# Side-chain replacements in a minibinder against YajD

A tryptophan flanked by lysines marks a largely helical site on the putative HNH nuclease YajD from Lactobacillaceae. Nearby leucines, isoleucines and a valine offer a nonpolar surface to an 80-residue minibinder.

Target sequence: MSYHSKHRQQVHECGEPLCHAIVPISERYCAKHQSQHEAEWQAKKDAYHKSKLARAIKAQQAKQYDQTERDPESVAFYHSKQWQAVRDYVYARDLATCQSCGNVVQDRKIIDHIIPRRLCSPQEALDSANLWTLCYRCHYRKTKLEQIISQQPSGDNKLKHLGKKWWTKVLKEKKQ

Starting binder: QSAQARYNELSALFREEMEEMKEEFEEAKREAAEDSGGGMSEDAVIDFIDSAADELLEDHDLDEDDKPIVLIPLMFFFDV

Co-folded model of the target and the binder:
Amino acid sequence: MSYHSKHRQQVHECGEPLCHAIVPISERYCAKHQSQHEAEWQAKKDAYHKSKLARAIKAQQAKQYDQTERDPESVAFYHSKQWQAVRDYVYARDLATCQSCGNVVQDRKIIDHIIPRRLCSPQEALDSANLWTLCYRCHYRKTKLEQIISQQPSGDNKLKHLGKKWWTKVLKEKKQ
Amino acid sequence: QSAQARYNELSALFREEMEEMKEEFEEAKREAAEDSGGGMSEDAVIDFIDSAADELLEDHDLDEDDKPIVLIPLMFFFDV
Repeated sequence: MSYHSKHRQQVHECGEPLCHAIVPISERYCAKHQSQHEAEWQAKKDAYHKSKLARAIKAQQAKQYDQTERDPESVAFYHSKQWQAVRDYVYARDLATCQSCGNVVQDRKIIDHIIPRRLCSPQEALDSANLWTLCYRCHYRKTKLEQIISQQPSGDNKLKHLGKKWWTKVLKEKKQ
Repeated sequence: QSAQARYNELSALFREEMEEMKEEFEEAKREAAEDSGGGMSEDAVIDFIDSAADELLEDHDLDEDDKPIVLIPLMFFFDV
């Protein structure tokens, strides 16, 4: 048994510039700088994911906008004084707060038709009981789920019967 | 995987369990009609579907992230 192999481990300086901490040769960084690099890596991953999600939401908005611009009736509706008045009323009624998740809506007045507008009579499309404020995330998720429901047999009829309570349950996340 | 593809996958996976759960749901509706004469409330229906979804997620060891998509086939299968 070599007593030298039991009394020494090979060491080197931490790989971080200007750091002189001594670590085993199997480690690239000292504990401080290892934690810092892991945090920086995680922050870069989170920023990338957030940016990718933001671009997906923006692309969906552009697609919805293009569909609206191709339908003169929809353009007239959303520019009407009647819509703008009820939109502003609902936003104030809801205290600028997403009615599904509870977060404050800071960017735009997103006033969602609980029963989608394409399924509404003209009177229902302006009925504040069929309107609520949503944040971008909840609106995007509701839109995607509406598409799934609409593709099913009798899906549009089902959409006409889904209220705030159901959508709030469906859109709520239980994070671990 | 797209949300529609995930919906199709989970709907097929759960079909037999949803048939059994529908029998339980129909019984709960009958009991509510006998007790109140008006049937199940909206809150009771939502709670039943919510519990059924949690059971399916647990029984198949699925993530809570799937729950919104699981709630949809239950809604259609229970005709609610």

All structures and binding effects described here are computational predictions, and none comes from experiment.

Initially, binder helix 1 rests Ala3 and Tyr7 on target Ile148. Helix 2 sets Ile46 against target Trp166 and pairs aspartates with the neighboring lysines, while helix 3 covers the nonpolar surface with Pro68, Leu71, Ile72, Met75 and Phe76. Throughout, residues numbered up to 80 are the binder's, and those above 140 are the target's. Each mutant is made from and compared with the incumbent, the best design so far.

## K67Q + F76E

K67Q + F76E is strongly disfavored by the calculation. In helix 3, Lys67 lies near the like charge of target Lys174, and Phe76 nestles against Ile149, Gln152, Gly155 and Lys158. The mutant cannot be placed reliably on the target. Putting a carboxylate in the ring's place may cost more than glutamine saves in repulsion.

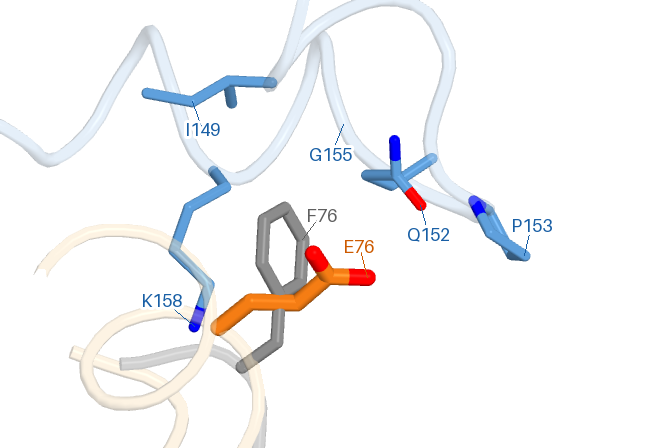
F76E, overlaid on the earlier pose near target Ile149, Gln152 and Lys158, with the old side chain gray, the new one orange and target residues blue. Here and below, any dashes link polar atoms that lie close in one sampled model; the discussion ignores those that don't recur across predictions.

## A3R + V80D

A3R + V80D ranks worse. Arg3 keeps alanine's contact with target Ile148 and also reaches Lys144. At the C terminus, however, Asp80 loses valine's backbone hydrogen bond to target Lys158, and Asp79 trades its salt bridge with that lysine for a backbone hydrogen bond. This disturbance may outweigh the added contact.

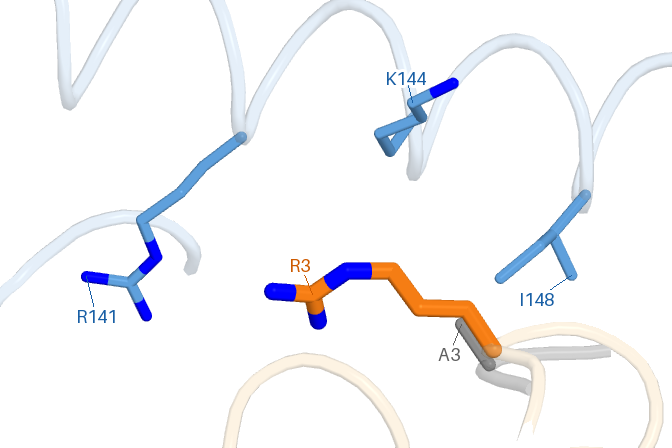
A3R beside target Arg141, Lys144 and Ile148.

## I72M + F76W

The pair I72M + F76W is predicted to be severely damaging. Ile72 normally sits among target Leu145, Ile148 and Ile149, one helical turn from Phe76, but the mutant has no dependable binding geometry. Both replacements are hydrophobic, which suggests that shape matters here as well as nonpolar character.

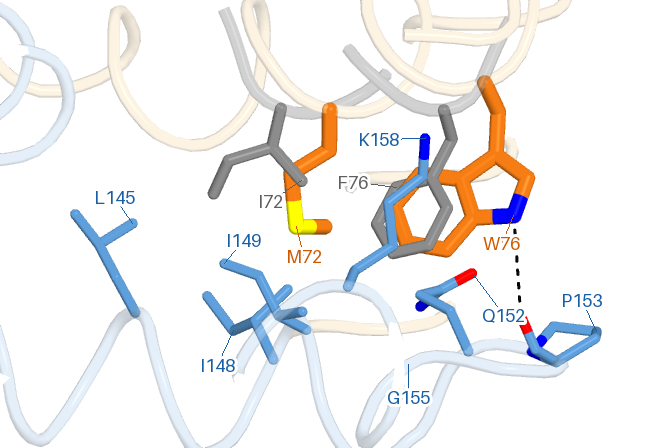
I72M and F76W near target Leu145, Ile148, Ile149 and Gln152.

## Q4W + I46A

Q4W + I46A ranks far worse. Gln4 in helix 1 only grazes the target, whereas Ile46 lies against Lys165, Trp166 and Lys169. No trustworthy complex emerges for the mutant. Alanine could leave a gap beside the target's tryptophan, although the added bulk at position 4 may also interfere.

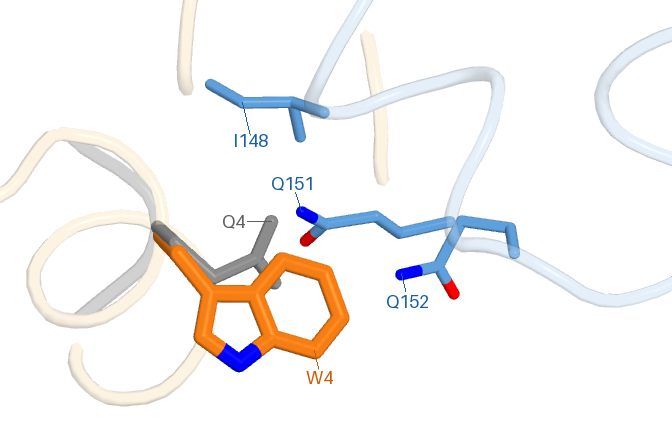
Q4W beside target Ile148, Gln151 and Gln152.

## D54E + D79E

D54E + D79E is predicted to be tolerated, without gain, so the starting design remains the incumbent. Each acid grows by one methylene. Position 54 in helix 2 loses a glancing contact with target Lys174, and the salt bridge from position 79 to Lys158 dwindles to a light touch. That bridge therefore seems dispensable in this setting.

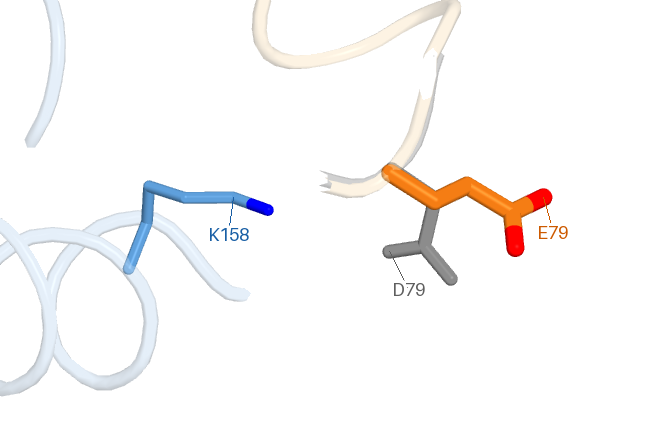
D79E beside target Lys158.

## Y7R + F76Y

The calculation heavily disfavors Y7R + F76Y. Tyr7 originally covers target Ile148 and Gln152, and the mutant's placement is too uncertain to assign new contacts. Arginine may be a poor substitute for that ring, or the snug surroundings of Phe76 may not accept even an added hydroxyl.

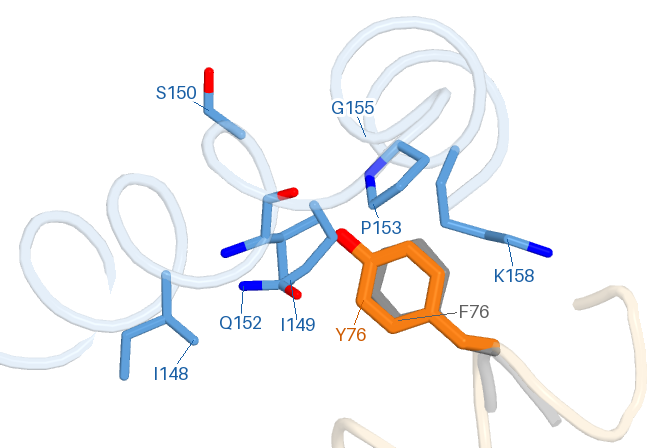
F76Y, overlaid on the earlier pose near target Ile149, Gln152, Gly155 and Lys158.

## S36N + L71R

S36N + L71R ranks better and becomes the incumbent. Position 36 in helix 1 makes no lasting target contact with either side chain, and Arg71 leans on target Val170 as leucine did. Arginine's aliphatic stem can plausibly stand in for leucine, but the contacts do not explain the gain.

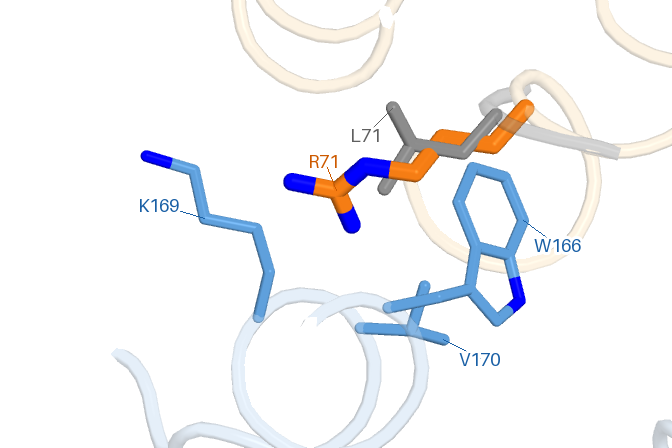
L71R near target Trp166, Lys169 and Val170.

## E17D + R71M

E17D + R71M is computed to be favorable, and both replacements are carried forward. Position 17 in helix 1 stays out of the interface, while Met71 reaches target Trp166 as well as Val170. Elsewhere, Asp47 gains a salt bridge to Lys169, Asp43 settles against Lys165, and Glu64 meets Lys174. A flexible, uncharged side chain probably suits this lysine-rimmed patch better than arginine, though its effect is not isolated.

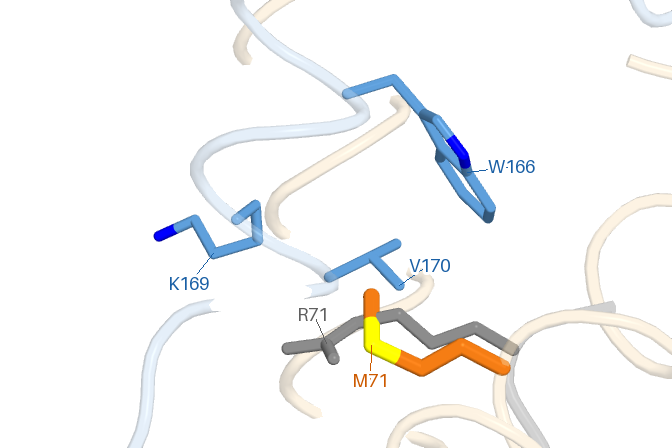
R71M near target Trp166, Lys169 and Val170.

## A3S + D47E

A3S + D47E ranks about level with the incumbent and is not adopted. Serine retains alanine's contact with target Ile148, and glutamate preserves the salt bridge from helix 2 to Lys169. Conserving small size at one position and charge at the other appears sufficient.

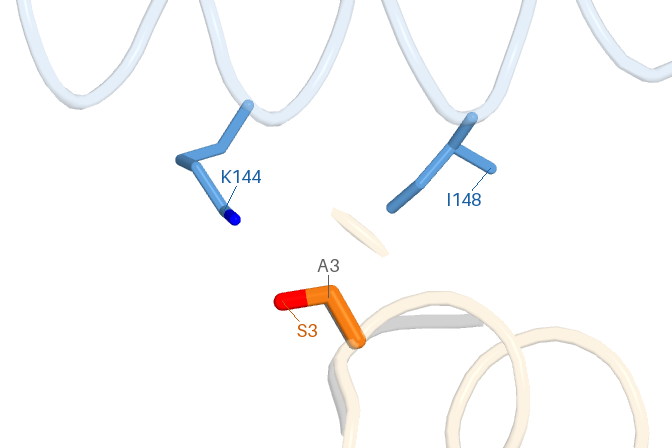
A3S beside target Lys144 and Ile148.

## Q4L + D47E

Q4L + D47E is computed to be roughly neutral, leaving the incumbent in place. Gln4 now rests against target Gln151, and leucine does the same, while Glu47 again pairs with Lys169. A more hydrophobic side chain apparently gains little against a polar partner.

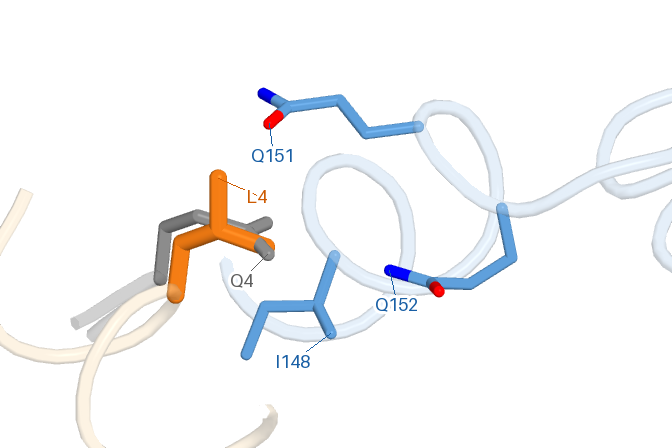
Q4L beside target Ile148, Gln151 and Gln152.

## Q4T + I46F

Q4T + I46F is predicted to be highly damaging. Thr4 turns the contact with target Gln151 into a hydrogen bond, and Phe46 touches Lys165, Trp166 and Lys169 just as isoleucine does. These contacts reveal no clear cause, although a large, rigid ring may fit the same neighbors less comfortably.

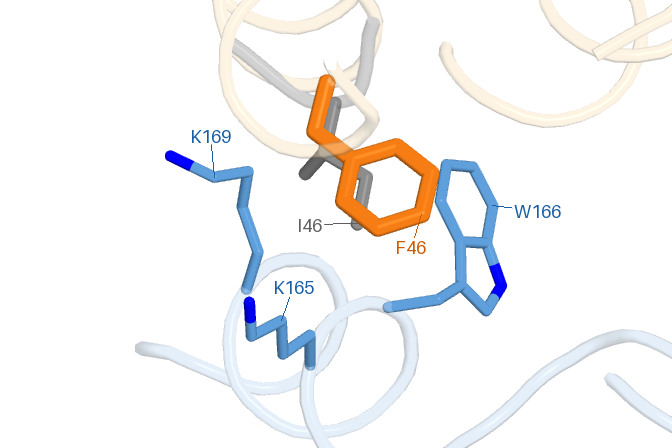
I46F against target Lys165, Trp166 and Lys169.

## I72K + F76V

With I72K + F76V, the design ranks far worse. The contacts both positions make around target Ile149 give way to an unreliable docking arrangement. Lysine would bring a charge onto nonpolar ground, and valine would fill much less space than phenylalanine, so either could be responsible.

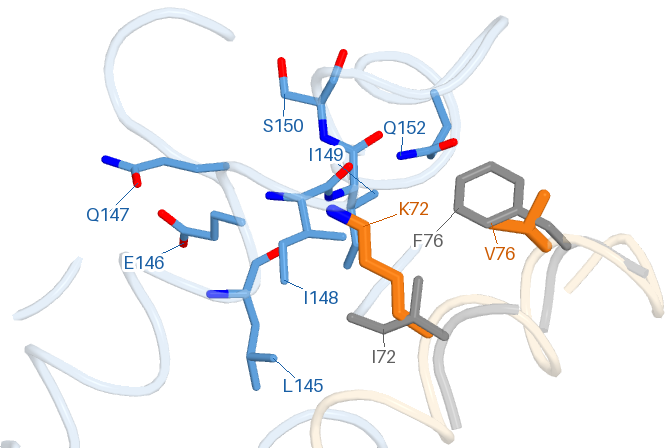
I72K and F76V, overlaid on the earlier pose near target Leu145, Ile148, Ile149 and Gln152.

## Y7T + F76V

Y7T + F76V is computed to be very unfavorable. Thr7 only brushes target Ile148 and Gln152, which tyrosine covered. Val76 keeps Gln152 but loses Ile149, Gly155 and Lys158. New contacts from Ile72 to Gln152 and from Asp50 to Lys169 seem unable to compensate for removing two aromatic rings.

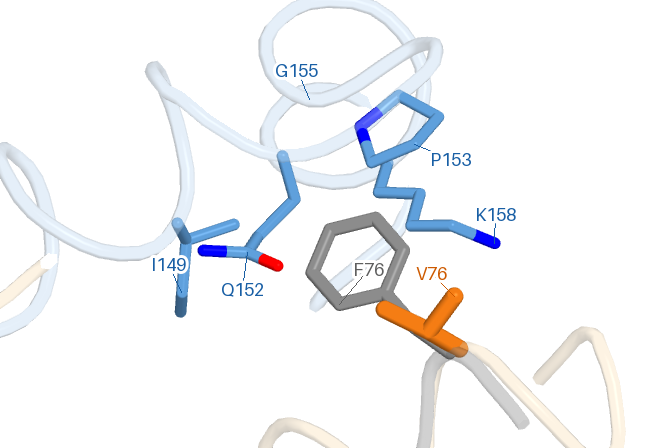
F76V near target Ile149, Gln152, Gly155 and Lys158.

## I46V + D47L

The calculation disfavors I46V + D47L. Val46 keeps isoleucine's target partners with one carbon fewer, but Leu47 cannot form the salt bridge to Lys169, and Met75 loses touch with Lys158. The missing charge pair and thinner packing are both plausible causes.

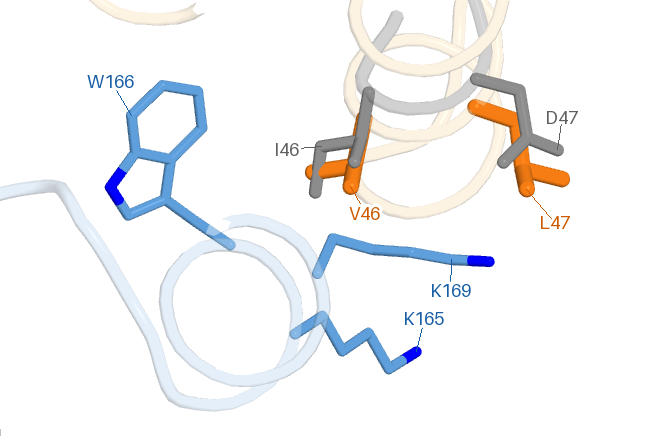
I46V and D47L beside target Lys165, Trp166 and Lys169.

## A3V + K67I

A3V + K67I ranks much worse. Val3 still meets target Ile148, and Ile67 reaches Lys174, whereas the incumbent's Lys67 has no stable partner. Asp50 gains a salt bridge to Lys174, while Met75 parts from Lys158. The contacts do not readily explain so large a decline, though both new residues are β-branched and may suit their helices less well.

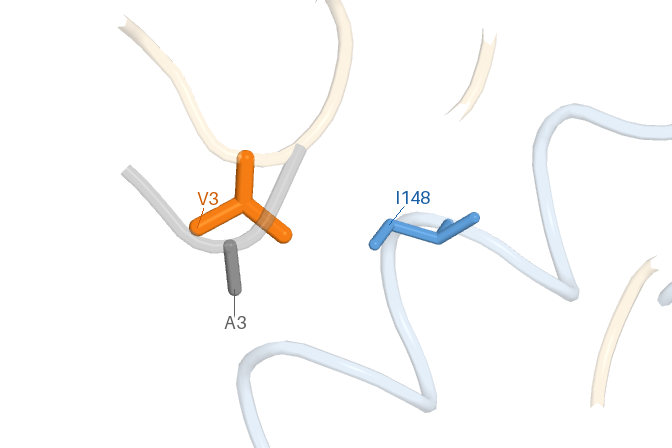
A3V beside target Ile148.

## A3S + P73I

A3S + P73I is predicted to be advantageous and becomes the incumbent. Ser3 stays against target Ile148, neither proline nor isoleucine at position 73 steadily touches the target, and Ile72 loses its contact with Ile148. The gain may instead come from within helix 3, where replacing proline restores a backbone hydrogen-bond donor. The earlier neutral result with A3S fits this reading, but neither replacement is tested alone.

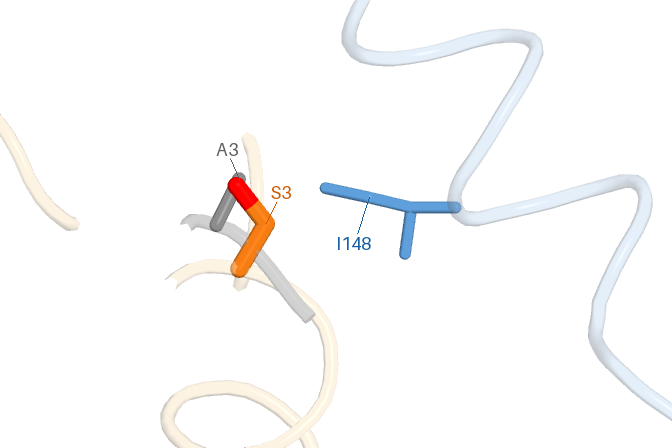
A3S beside target Ile148.

## The resulting design

The best design carries A3S + E17D + S36N + L71M + P73I relative to the start. It ranks far better than the starting binder, and its interface is predicted with confidence.

Final binder: QSSQARYNELSALFREDMEEMKEEFEEAKREAAEDNGGGMSEDAVIDFIDSAADELLEDHDLDEDDKPIVMIILMFFFDV

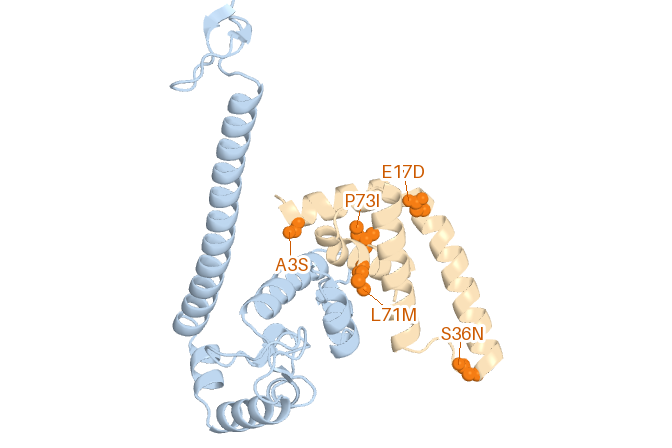
The final complex, with the target pale blue, the binder pale orange and side chains that differ from the start as orange spheres.

## What this target wants from a binder

The predictions favor a closely fitted hydrophobic center. Binder Ile72 meets target Leu145 and Ile149, Phe76 lies between Ile149 and Lys158, and Tyr7 covers Ile148 and Gln152. Ile46, Met71 and Met75 gather around target Trp166. At the rim, acidic residues at 43 and 47 pair with Lys165 and Lys169, with either aspartate or glutamate serving at 47, and the binder's tail engages Lys158. Position 3 appears to suit a small side chain, and helix 3 may benefit from having no proline at 73.

Because every mutant combines two replacements, these preferences remain inferences. The calculations argue against charging or resizing position 76, replacing the isoleucine at 46 or 72, removing the ring at 7, and enlarging position 3 beyond serine. Added contacts alone do not ensure better predicted binding, and every favored mutant leaves Tyr7, Ile46, Ile72 and Phe76 in place.